Recognition of a DUF3006 protein by an antibody Fv

The target, a DUF3006 domain-containing protein from Paenibacillus: MIRGVIELFECDIATIKVDDHTIEYPKHLLPIDAQVGDIVLIEGNKITLDKEATDAYKREADEAGRTEV

The starting Fv: VH: QVQLVQSGAELKKPGSSVKVSCKASGYTFTDYYMNWVKQAPGQGLEWIGRIRPRYGITHYNQDFKDKATLTVDKSTNTAYMELSSLRSEDTAVYYCARGFGFTLDDWGQGTLVTVSS VL: DIQMTQSPSTLSASVGDRVTITCKASENILILLSWYQQKPGKAPKLLIYGSYSLQTGVPSRFSGSGSGTDFTLTISSLQPDDFATYYCGQNYKGAFTFGQGTKVEVK

Predicted structure:
């Protein structure tokens, strides 16, 4: 099972960051509700969105950004 | 419809160079990588490299980084591949191919480059 | 670079035969494998992308399967138009590599 983050969409291409490299994946083969910033889980021919991990990651980023002025 | 039209066959002497053109039509040239592929006589396919026309960014197969130079002319929707210091093992058909994600979805007709003394 | 190994190198078959060609990647490439058909004197033509998906205009007798490192192209009932050389290809880490090809020829 491989974990990635969707970094951008360009035409029918999704760029997904995976460990130490990026891959180009056909956008139309992703879940229909996939968005930039979503964490995805890839196993064989299945790609699923990990909305819980995505939401947790966004909460941690918001808390870090709110650290004292 | 997508079309990739390559320049004609070339007969070259060892040590010379050649520049092959690939004119694209039927799509937005700057949205897709242009790839180049070598096929020596009776052999399989070997990827040379690719160029992103919008930015001029290139990626080369390490085996070709000192042999091939990829450029584009955005005003004419044309990609170019220049091969330098030609040797007999450079004799091959060279294809341009449009990159779409992890695929090469449209190909030019090929350009035969023959290197002979 | 990720190496692709096809088998067999040559396959003799008759019209109507079920033909199977395999491709093995040296590392996990998910489903990011494509199959290409090439006839003598012609450019390669994309048949299948994403291991399973038929390119527009490709007959339904062609199918693909596999993920990770092991992939298969199947022609369910070989037709006269299908005698050609077939290549698998991938660019998972940015560099394209191809299998060495499988020539499907008349028995």
């Amino acid at each position: 099972m491989i974990r990635g983050v969707i970094e951008l969409f360009e035409c029918d291409i999704a760029t997904i960051k995976v460990d130490d490299h990026t891959i180009e994946y056909p956008k139309h083969l992703l879940p229909i509700d996939a968005q930039v910033g979503d964490i995805v889980l890839i196993e064989g021919n299945k790609i699923t969105l990990d909305k819980e991990a995505t939401d947790a990651y966004k909460r941690e980023a918001d808390e870090a950004g709110r650290t004292e002025v | 419809q997508v079309q990739l039209v390559q320049s004609g066959a070339e007969l070259k002497k060892p040590g010379s160079s050649v520049k092959v053109s690939c004119k694209a039509s039927g799509y937005t040239f700057t949205d897709y990588y242009m790839n180049w592929v070598k096929q020596a006589p009776g052999q399989g396919l070997e990827w040379i490299g690719r160029i992103r026309p919008r930015y001029g960014i290139t990626h080369y197969n390490q085996d070709f980084k000192d042999k091939a130079t990829l450029t584009v002319d955005k005003s004419t929707n044309t990609a170019y591949m220049e091969l330098s210091s030609l040797r007999s093992e450079d004799t091959a058909v060279y294809y341009c191919a449009r990159g779409f994600g992890f695929t090469l979805d449209d190909w030019g007709q090929g350009t035969l480059v023959t290197v002979s003394s | 670079d990720i190496q692709m190994t096809q088998s067999p190198s040559t396959l003799s078959a008759s019209v109507g035969d079920r033909v199977t060609i395999t491709c093995k990647a040296s590392e996990n490439i998910l489903i990011l494998l494509s199959w290409y058909q090439q006839k003598p004197g012609k450019a390669p033509k994309l048949l299948i992308y994403g291991s399973y998906s038929l390119q527009t205009g490709v007959p339904s007798r062609f199918s693909g399967s596999g993920s990770g490192t092991d992939f298969t192209l199947t022609i369910s009932s070989l037709q006269p138009d299908d005698f050609a050389t077939y290549y698998c290809g991938q660019n998972y880490k940015g560099a394209f590599t191809f299998g060495q090809g499988t020539k499907v020829e008349v028995k």

The site spans several target strands, adjoining loops and a helical stretch. On its acidic side, heavy-chain R50 forms a salt bridge with target E24, while heavy-chain R52 and R54 pair with target E10. The light chain covers a more hydrophobic patch around target I2, I23, Y25 and I42, and reaches target H21 and H28. Numbering is sequential along each chain. All structures and outcomes here are computed, not measured.

1. Grafting heavy-chain Y33->L/light-chain Y92->D onto the starting design loosens its predicted grip. Heavy-chain Y33 only grazes target E24, whereas light-chain Y92 lies against target H21 and I23. The mutant cannot be placed reliably, but a small, charged aspartate seems a poor substitute for a ring beside isoleucine.

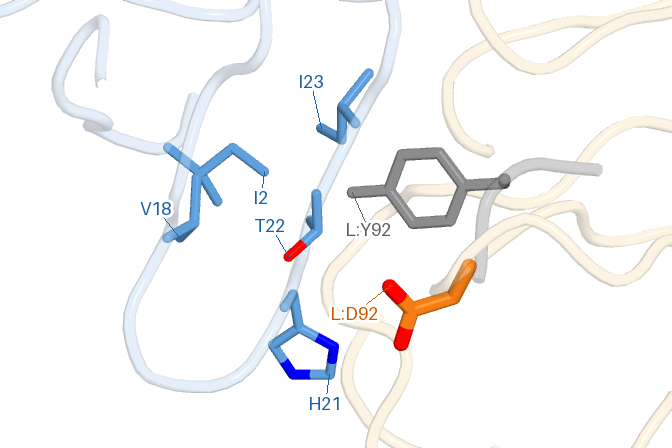
Light-chain Y92->D near target H21 and I23, with the old side chain gray, the new one orange and target residues blue. The close-ups each come from a single predicted structure, whose polar contacts are dashed; the discussion ignores those that don't recur across predictions.

2. The heavy-chain R52->L/F100->Y/G101->S/light-chain I31->L mutant's modelled grip is looser than before. No dependable complex emerges. Leucine cannot keep the salt bridge from heavy-chain R52 to target E10, a plausible cost that cannot be separated from the other swaps.

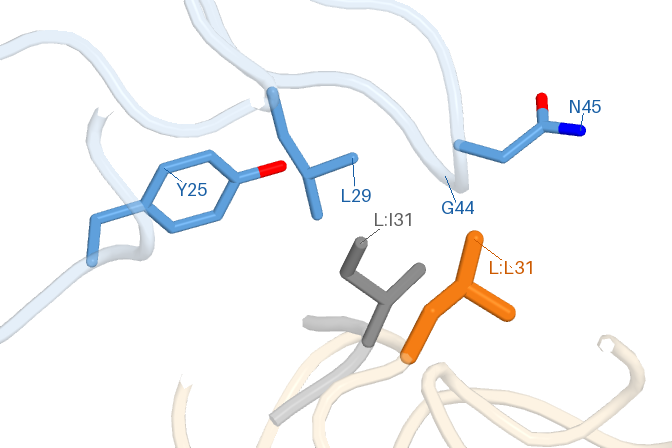
Light-chain I31->L near target Y25, L29 and N45.

3. The binder bearing heavy-chain G101->V/light-chain I31->S is expected to stick less well than the starting design. Its position is uncertain. Valine may crowd the spot where glycine skims target I13 and E24, and serine offers less surface than the isoleucine resting on target Y25 and N45.

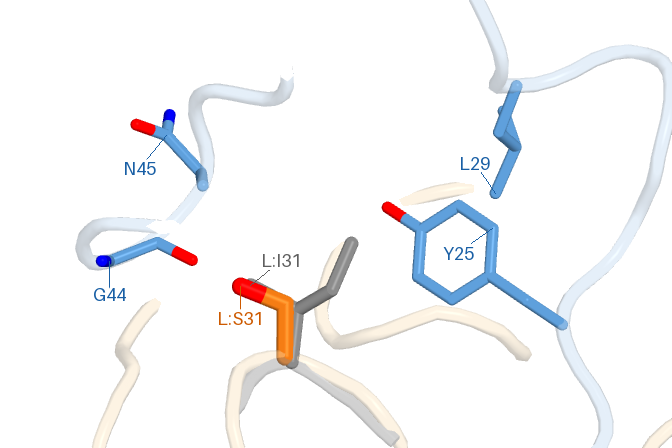
Light-chain I31->S, laid onto the earlier pose, near target Y25 and N45.

4. The heavy-chain Y33->K/G101->R/light-chain N91->S/Y92->L mutant is predicted to bind less avidly than the starting design. The first three positions originally brush target E24, and light-chain Y92 covers target H21 and I23. Adding positive charge near the glutamate apparently does not suffice, though without a credible complex no single swap can be blamed.

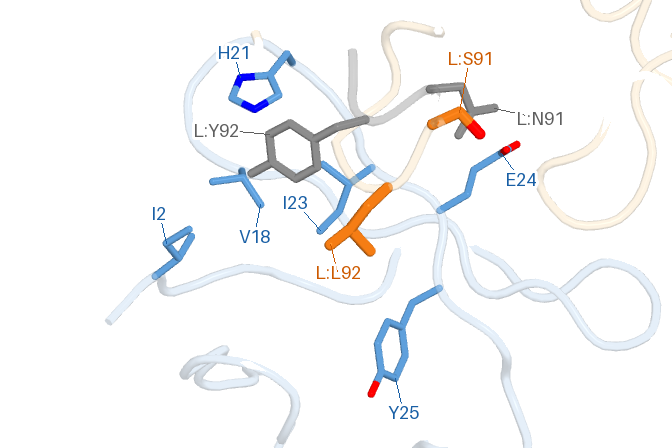
Light-chain N91->S/Y92->L near target H21, I23 and E24.

5. With light-chain Y49->F, computed binding worsens. This framework tyrosine rests against target H28, and removing just its hydroxyl leaves the docking unresolved. Packing does not explain the result, since the ring remains; a polar role for the hydroxyl is possible.

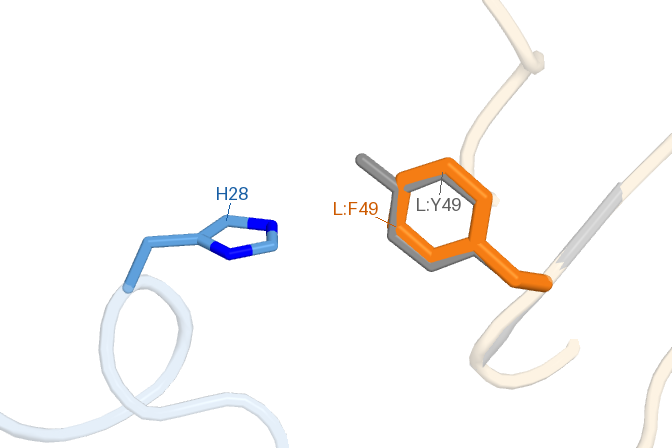
Light-chain Y49->F, laid onto the earlier pose, beside target H28.

6. In predicted binding, the heavy-chain R50->L/G101->R/light-chain L32->V/Y49->F mutant is impaired. It removes the arginine paired with target E24, shortens the leucine touching target I23 and Y25, and repeats the unfavorable swap of mutant 5. Any of these could contribute, and the new contacts are unknown.

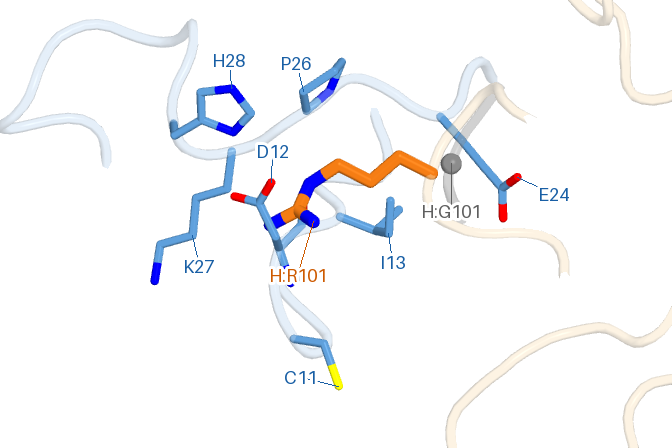
Heavy-chain G101->R, laid onto the earlier pose, near target D12, I13, E24 and P26.

7. Grafting heavy-chain R50->K/light-chain Y92->G onto the starting design weakens its modelled hold. No clear binding geometry results. Lysine keeps the charge facing target E24 but has a different reach, while glycine gives up the whole ring that meets target H21 and I23.

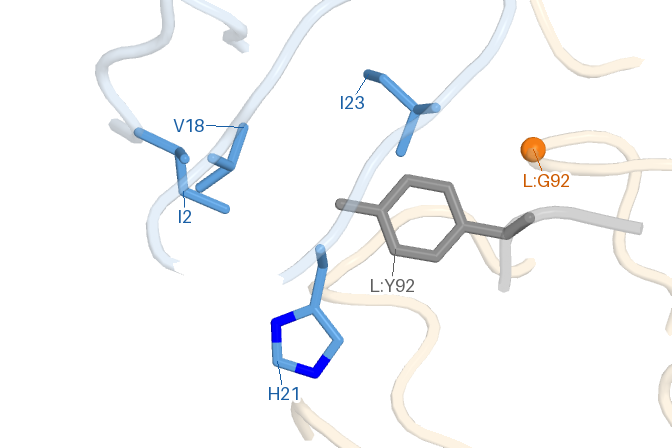
Light-chain Y92->G near target I2, V18, H21 and I23.

8. The heavy-chain R52->K mutant's predicted grip is tighter than before. Lysine preserves the salt bridge to target E10. Elsewhere, heavy-chain Y32 gains a hydrogen bond to target D12, and heavy-chain F100 settles against target I13 and P26. The smaller cation may let the neighboring loops seat more closely. This mutant becomes the best design so far.

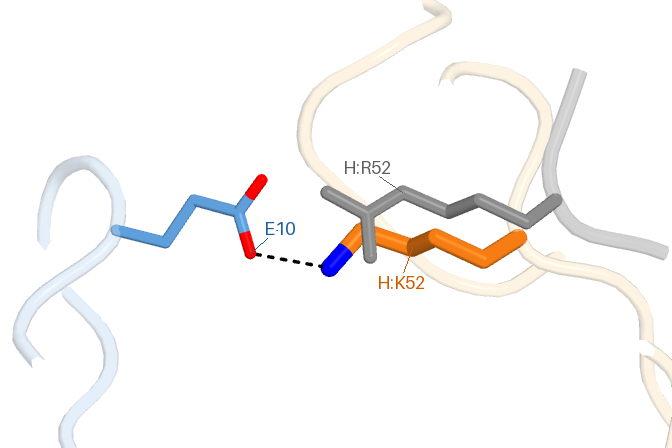
Heavy-chain R52->K beside target E10.

9. The binder bearing light-chain K93->H is expected to stick less well than the best design so far. Histidine still touches target H21, but the adjacent light-chain Y92 loses its backbone hydrogen bond to that residue. A ring in place of a flexible chain may shift the loop.

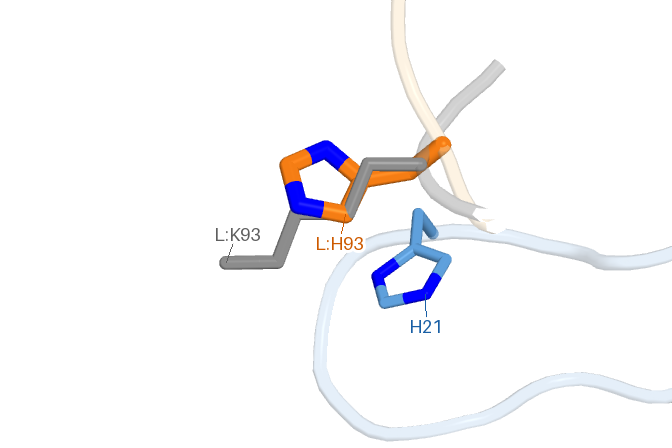
Light-chain K93->H beside target H21.

10. The heavy-chain Y32->R/G101->S/F102->S/light-chain L30->R mutant is predicted to bind far less avidly than the best design so far. Beforehand, heavy-chain Y32 hydrogen-bonds to target D12, heavy-chain F102 covers target Y25, P26 and L29, and light-chain L30 meets target I2 and I42. The mutant has no trustworthy placement; stripping a ring and putting charge on a hydrophobic patch are both plausible causes.

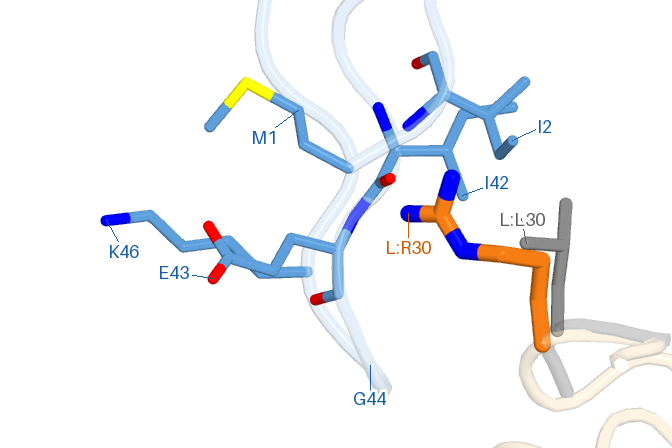
Light-chain L30->R, laid onto the earlier pose, near target I2 and I42.

11. With heavy-chain Y32->H/G101->F, computed binding worsens sharply. The new contacts cannot be established. Histidine may miss the tyrosine's hydrogen bond to target D12, and a phenyl ring may not fit where glycine passes close to target I13, E24 and P26.

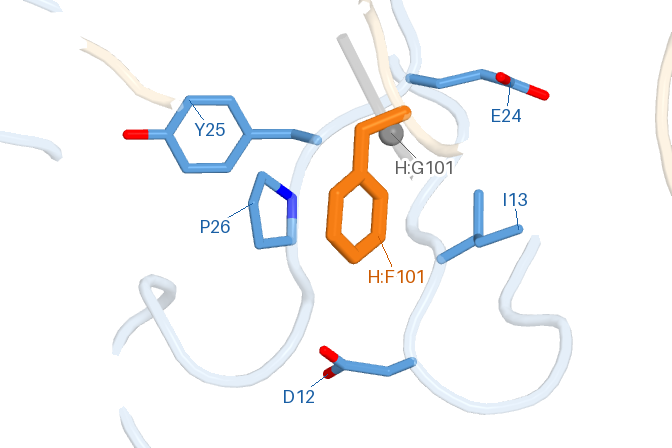
Heavy-chain G101->F near target I13, E24 and P26.

12. In predicted binding, the light-chain S53->R mutant is severely impaired. Serine makes only glancing contact with target L29, which does not explain why the mutant finds no settled position. A long, charged side chain may be hard to accommodate beside that leucine.

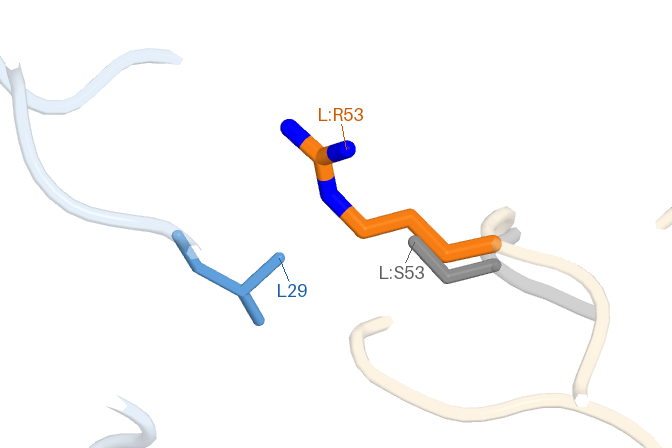
Light-chain S53->R beside target L29.

13. Grafting heavy-chain F100->P/light-chain K93->R onto the best design so far improves its modelled grip. Phenylalanine spans target D12, I13, P26 and H28, whereas proline keeps only I13; arginine, like lysine, leans on target H21. Heavy-chain Y33 gains a hydrogen bond to target E24, heavy-chain F102 reaches target D12, and light-chain I31 gains packing against target Y25. In exchange, heavy-chain Y32 loses its hydrogen bond to target D12, and heavy-chain F102 loses its backbone bond to target E24 and its contact with L29. Proline may reshape the loop, but neither swap is tested alone. Both are carried forward.

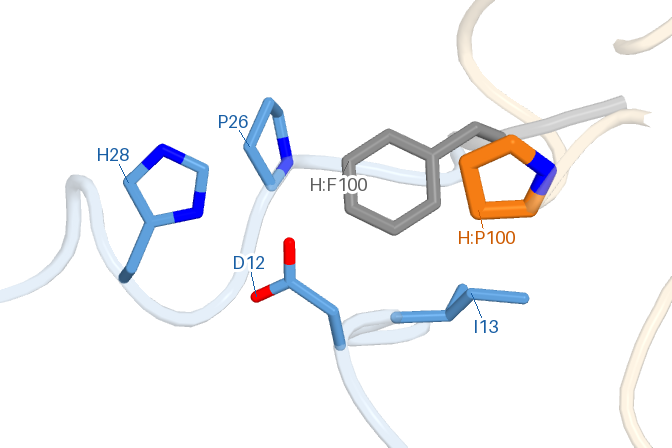
Heavy-chain F100->P near target D12, I13, P26 and H28.

14. The heavy-chain R54->M/G101->S/light-chain L30->F/I31->V mutant's predicted grip is far looser than before. Methionine cannot sustain the salt bridge to target E10, and the light-chain swaps alter the shapes fitted against target I2, I42, Y25 and N45. With the complex poorly defined, their shares of the loss remain unclear.

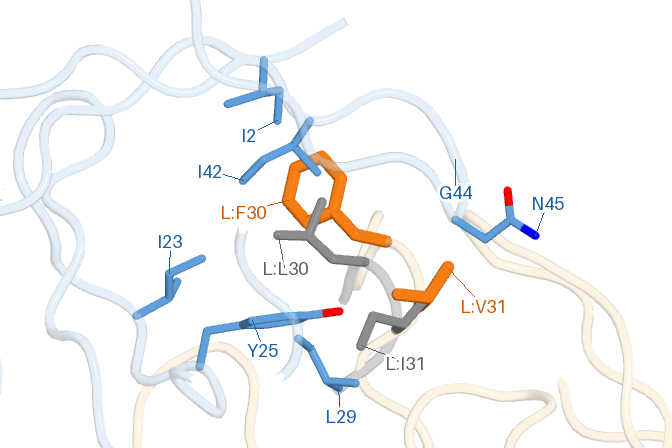
Light-chain L30->F/I31->V near target I2, Y25, I42 and N45.

15. The binder bearing heavy-chain Y55->K/F102->Q is expected to stick much less well than the best design so far. The tyrosine grazes target E10, yet lysine finds no lasting partner despite its charge. Glutamine retains target P26 but leaves D12 and Y25. Heavy-chain D31 and Y33 also lose their contacts with target C11 and E24, respectively, suggesting that the lost rings help to seat the heavy chain.

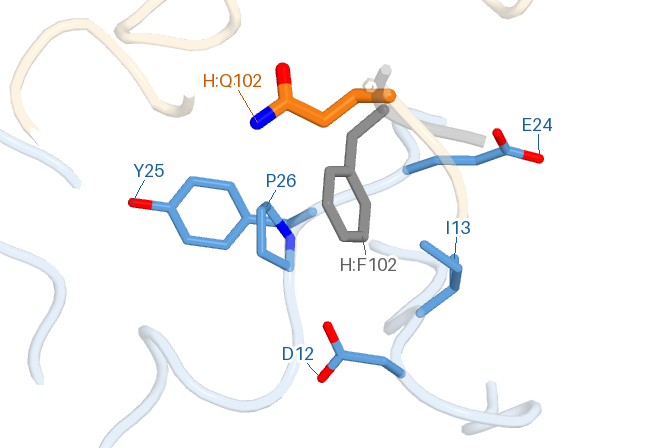
Heavy-chain F102->Q near target D12, Y25 and P26.

16. The heavy-chain F102->Y/light-chain L30->I/Y52->F/G94->Q mutant is predicted to bind more avidly than the best design so far. Heavy-chain Y102 keeps a ring on target Y25 and P26, extends to E24 and hydrogen-bonds to D12. Light-chain Q94 touches target T22 and hydrogen-bonds to E24, where glycine has no stable contact. Light-chain I30 keeps target I42 and trades I2 for Y25, light-chain F52 meets target L29 instead of N45, and light-chain L32 lets go of target I23. The new hydrogen bonds plausibly help, though the gain belongs to the set. All four swaps are kept.

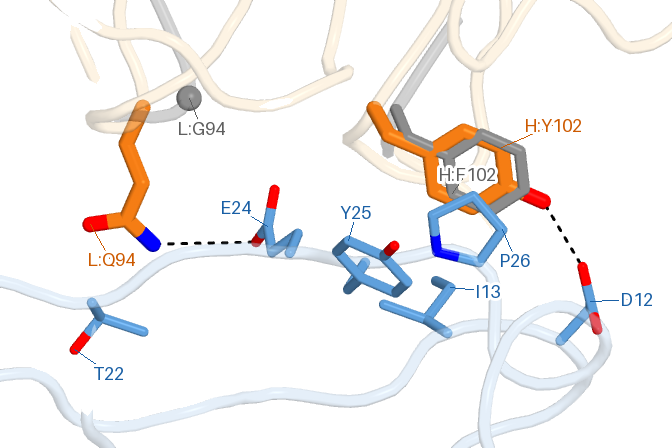
Heavy-chain F102->Y/light-chain G94->Q near target D12, T22, E24, Y25 and P26.

Mutant 16 is the best design overall, with a confidently modelled interface and far better predicted binding than the start. It carries heavy-chain R52->K/F100->P/F102->Y and light-chain L30->I/Y52->F/K93->R/G94->Q.

The final Fv: VH: QVQLVQSGAELKKPGSSVKVSCKASGYTFTDYYMNWVKQAPGQGLEWIGRIKPRYGITHYNQDFKDKATLTVDKSTNTAYMELSSLRSEDTAVYYCARGPGYTLDDWGQGTLVTVSS VL: DIQMTQSPSTLSASVGDRVTITCKASENIIILLSWYQQKPGKAPKLLIYGSFSLQTGVPSRFSGSGSGTDFTLTISSLQPDDFATYYCGQNYRQAFTFGQGTKVEVK

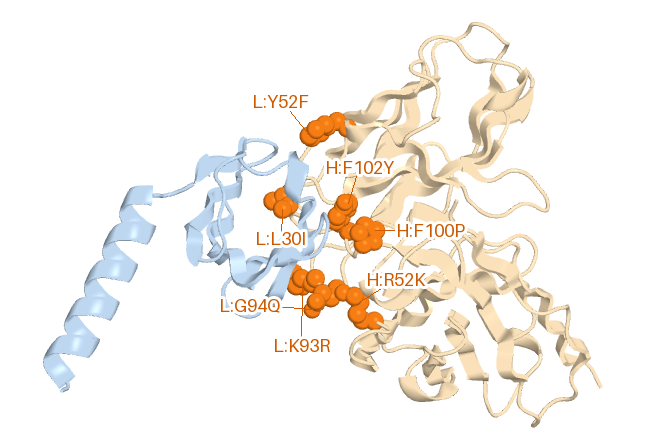
The whole final complex, with the target pale blue, the binder pale orange and side chains that differ from the start as orange spheres.

On the target's acidic side, the predictions favor cations and hydrogen-bond donors. Heavy-chain K52 and R54 pair with target E10, while heavy-chain R50 and Y33 and light-chain Q94 engage target E24. Heavy-chain position 102 suits an aromatic ring over target Y25 and P26, with tyrosine also bonding to D12, and a compact proline serves at heavy-chain 100.

On the light chain, they favor aliphatic residues at 30 to 32 for the patch around target Y25 and I42, tyrosines at 49 and 92 for target H28 and H21, and a long, flexible cation at 93. Phenylalanine at light-chain 52 covers target L29.

The clearest swaps to avoid are light-chain Y49->F, S53->R and K93->H, each unfavorable alone. Every mutant that replaces heavy-chain G101 or light-chain Y92, neutralizes a salt-bridging arginine, or removes the ring at heavy-chain 102 is also predicted to bind less well, although those swaps always come with others.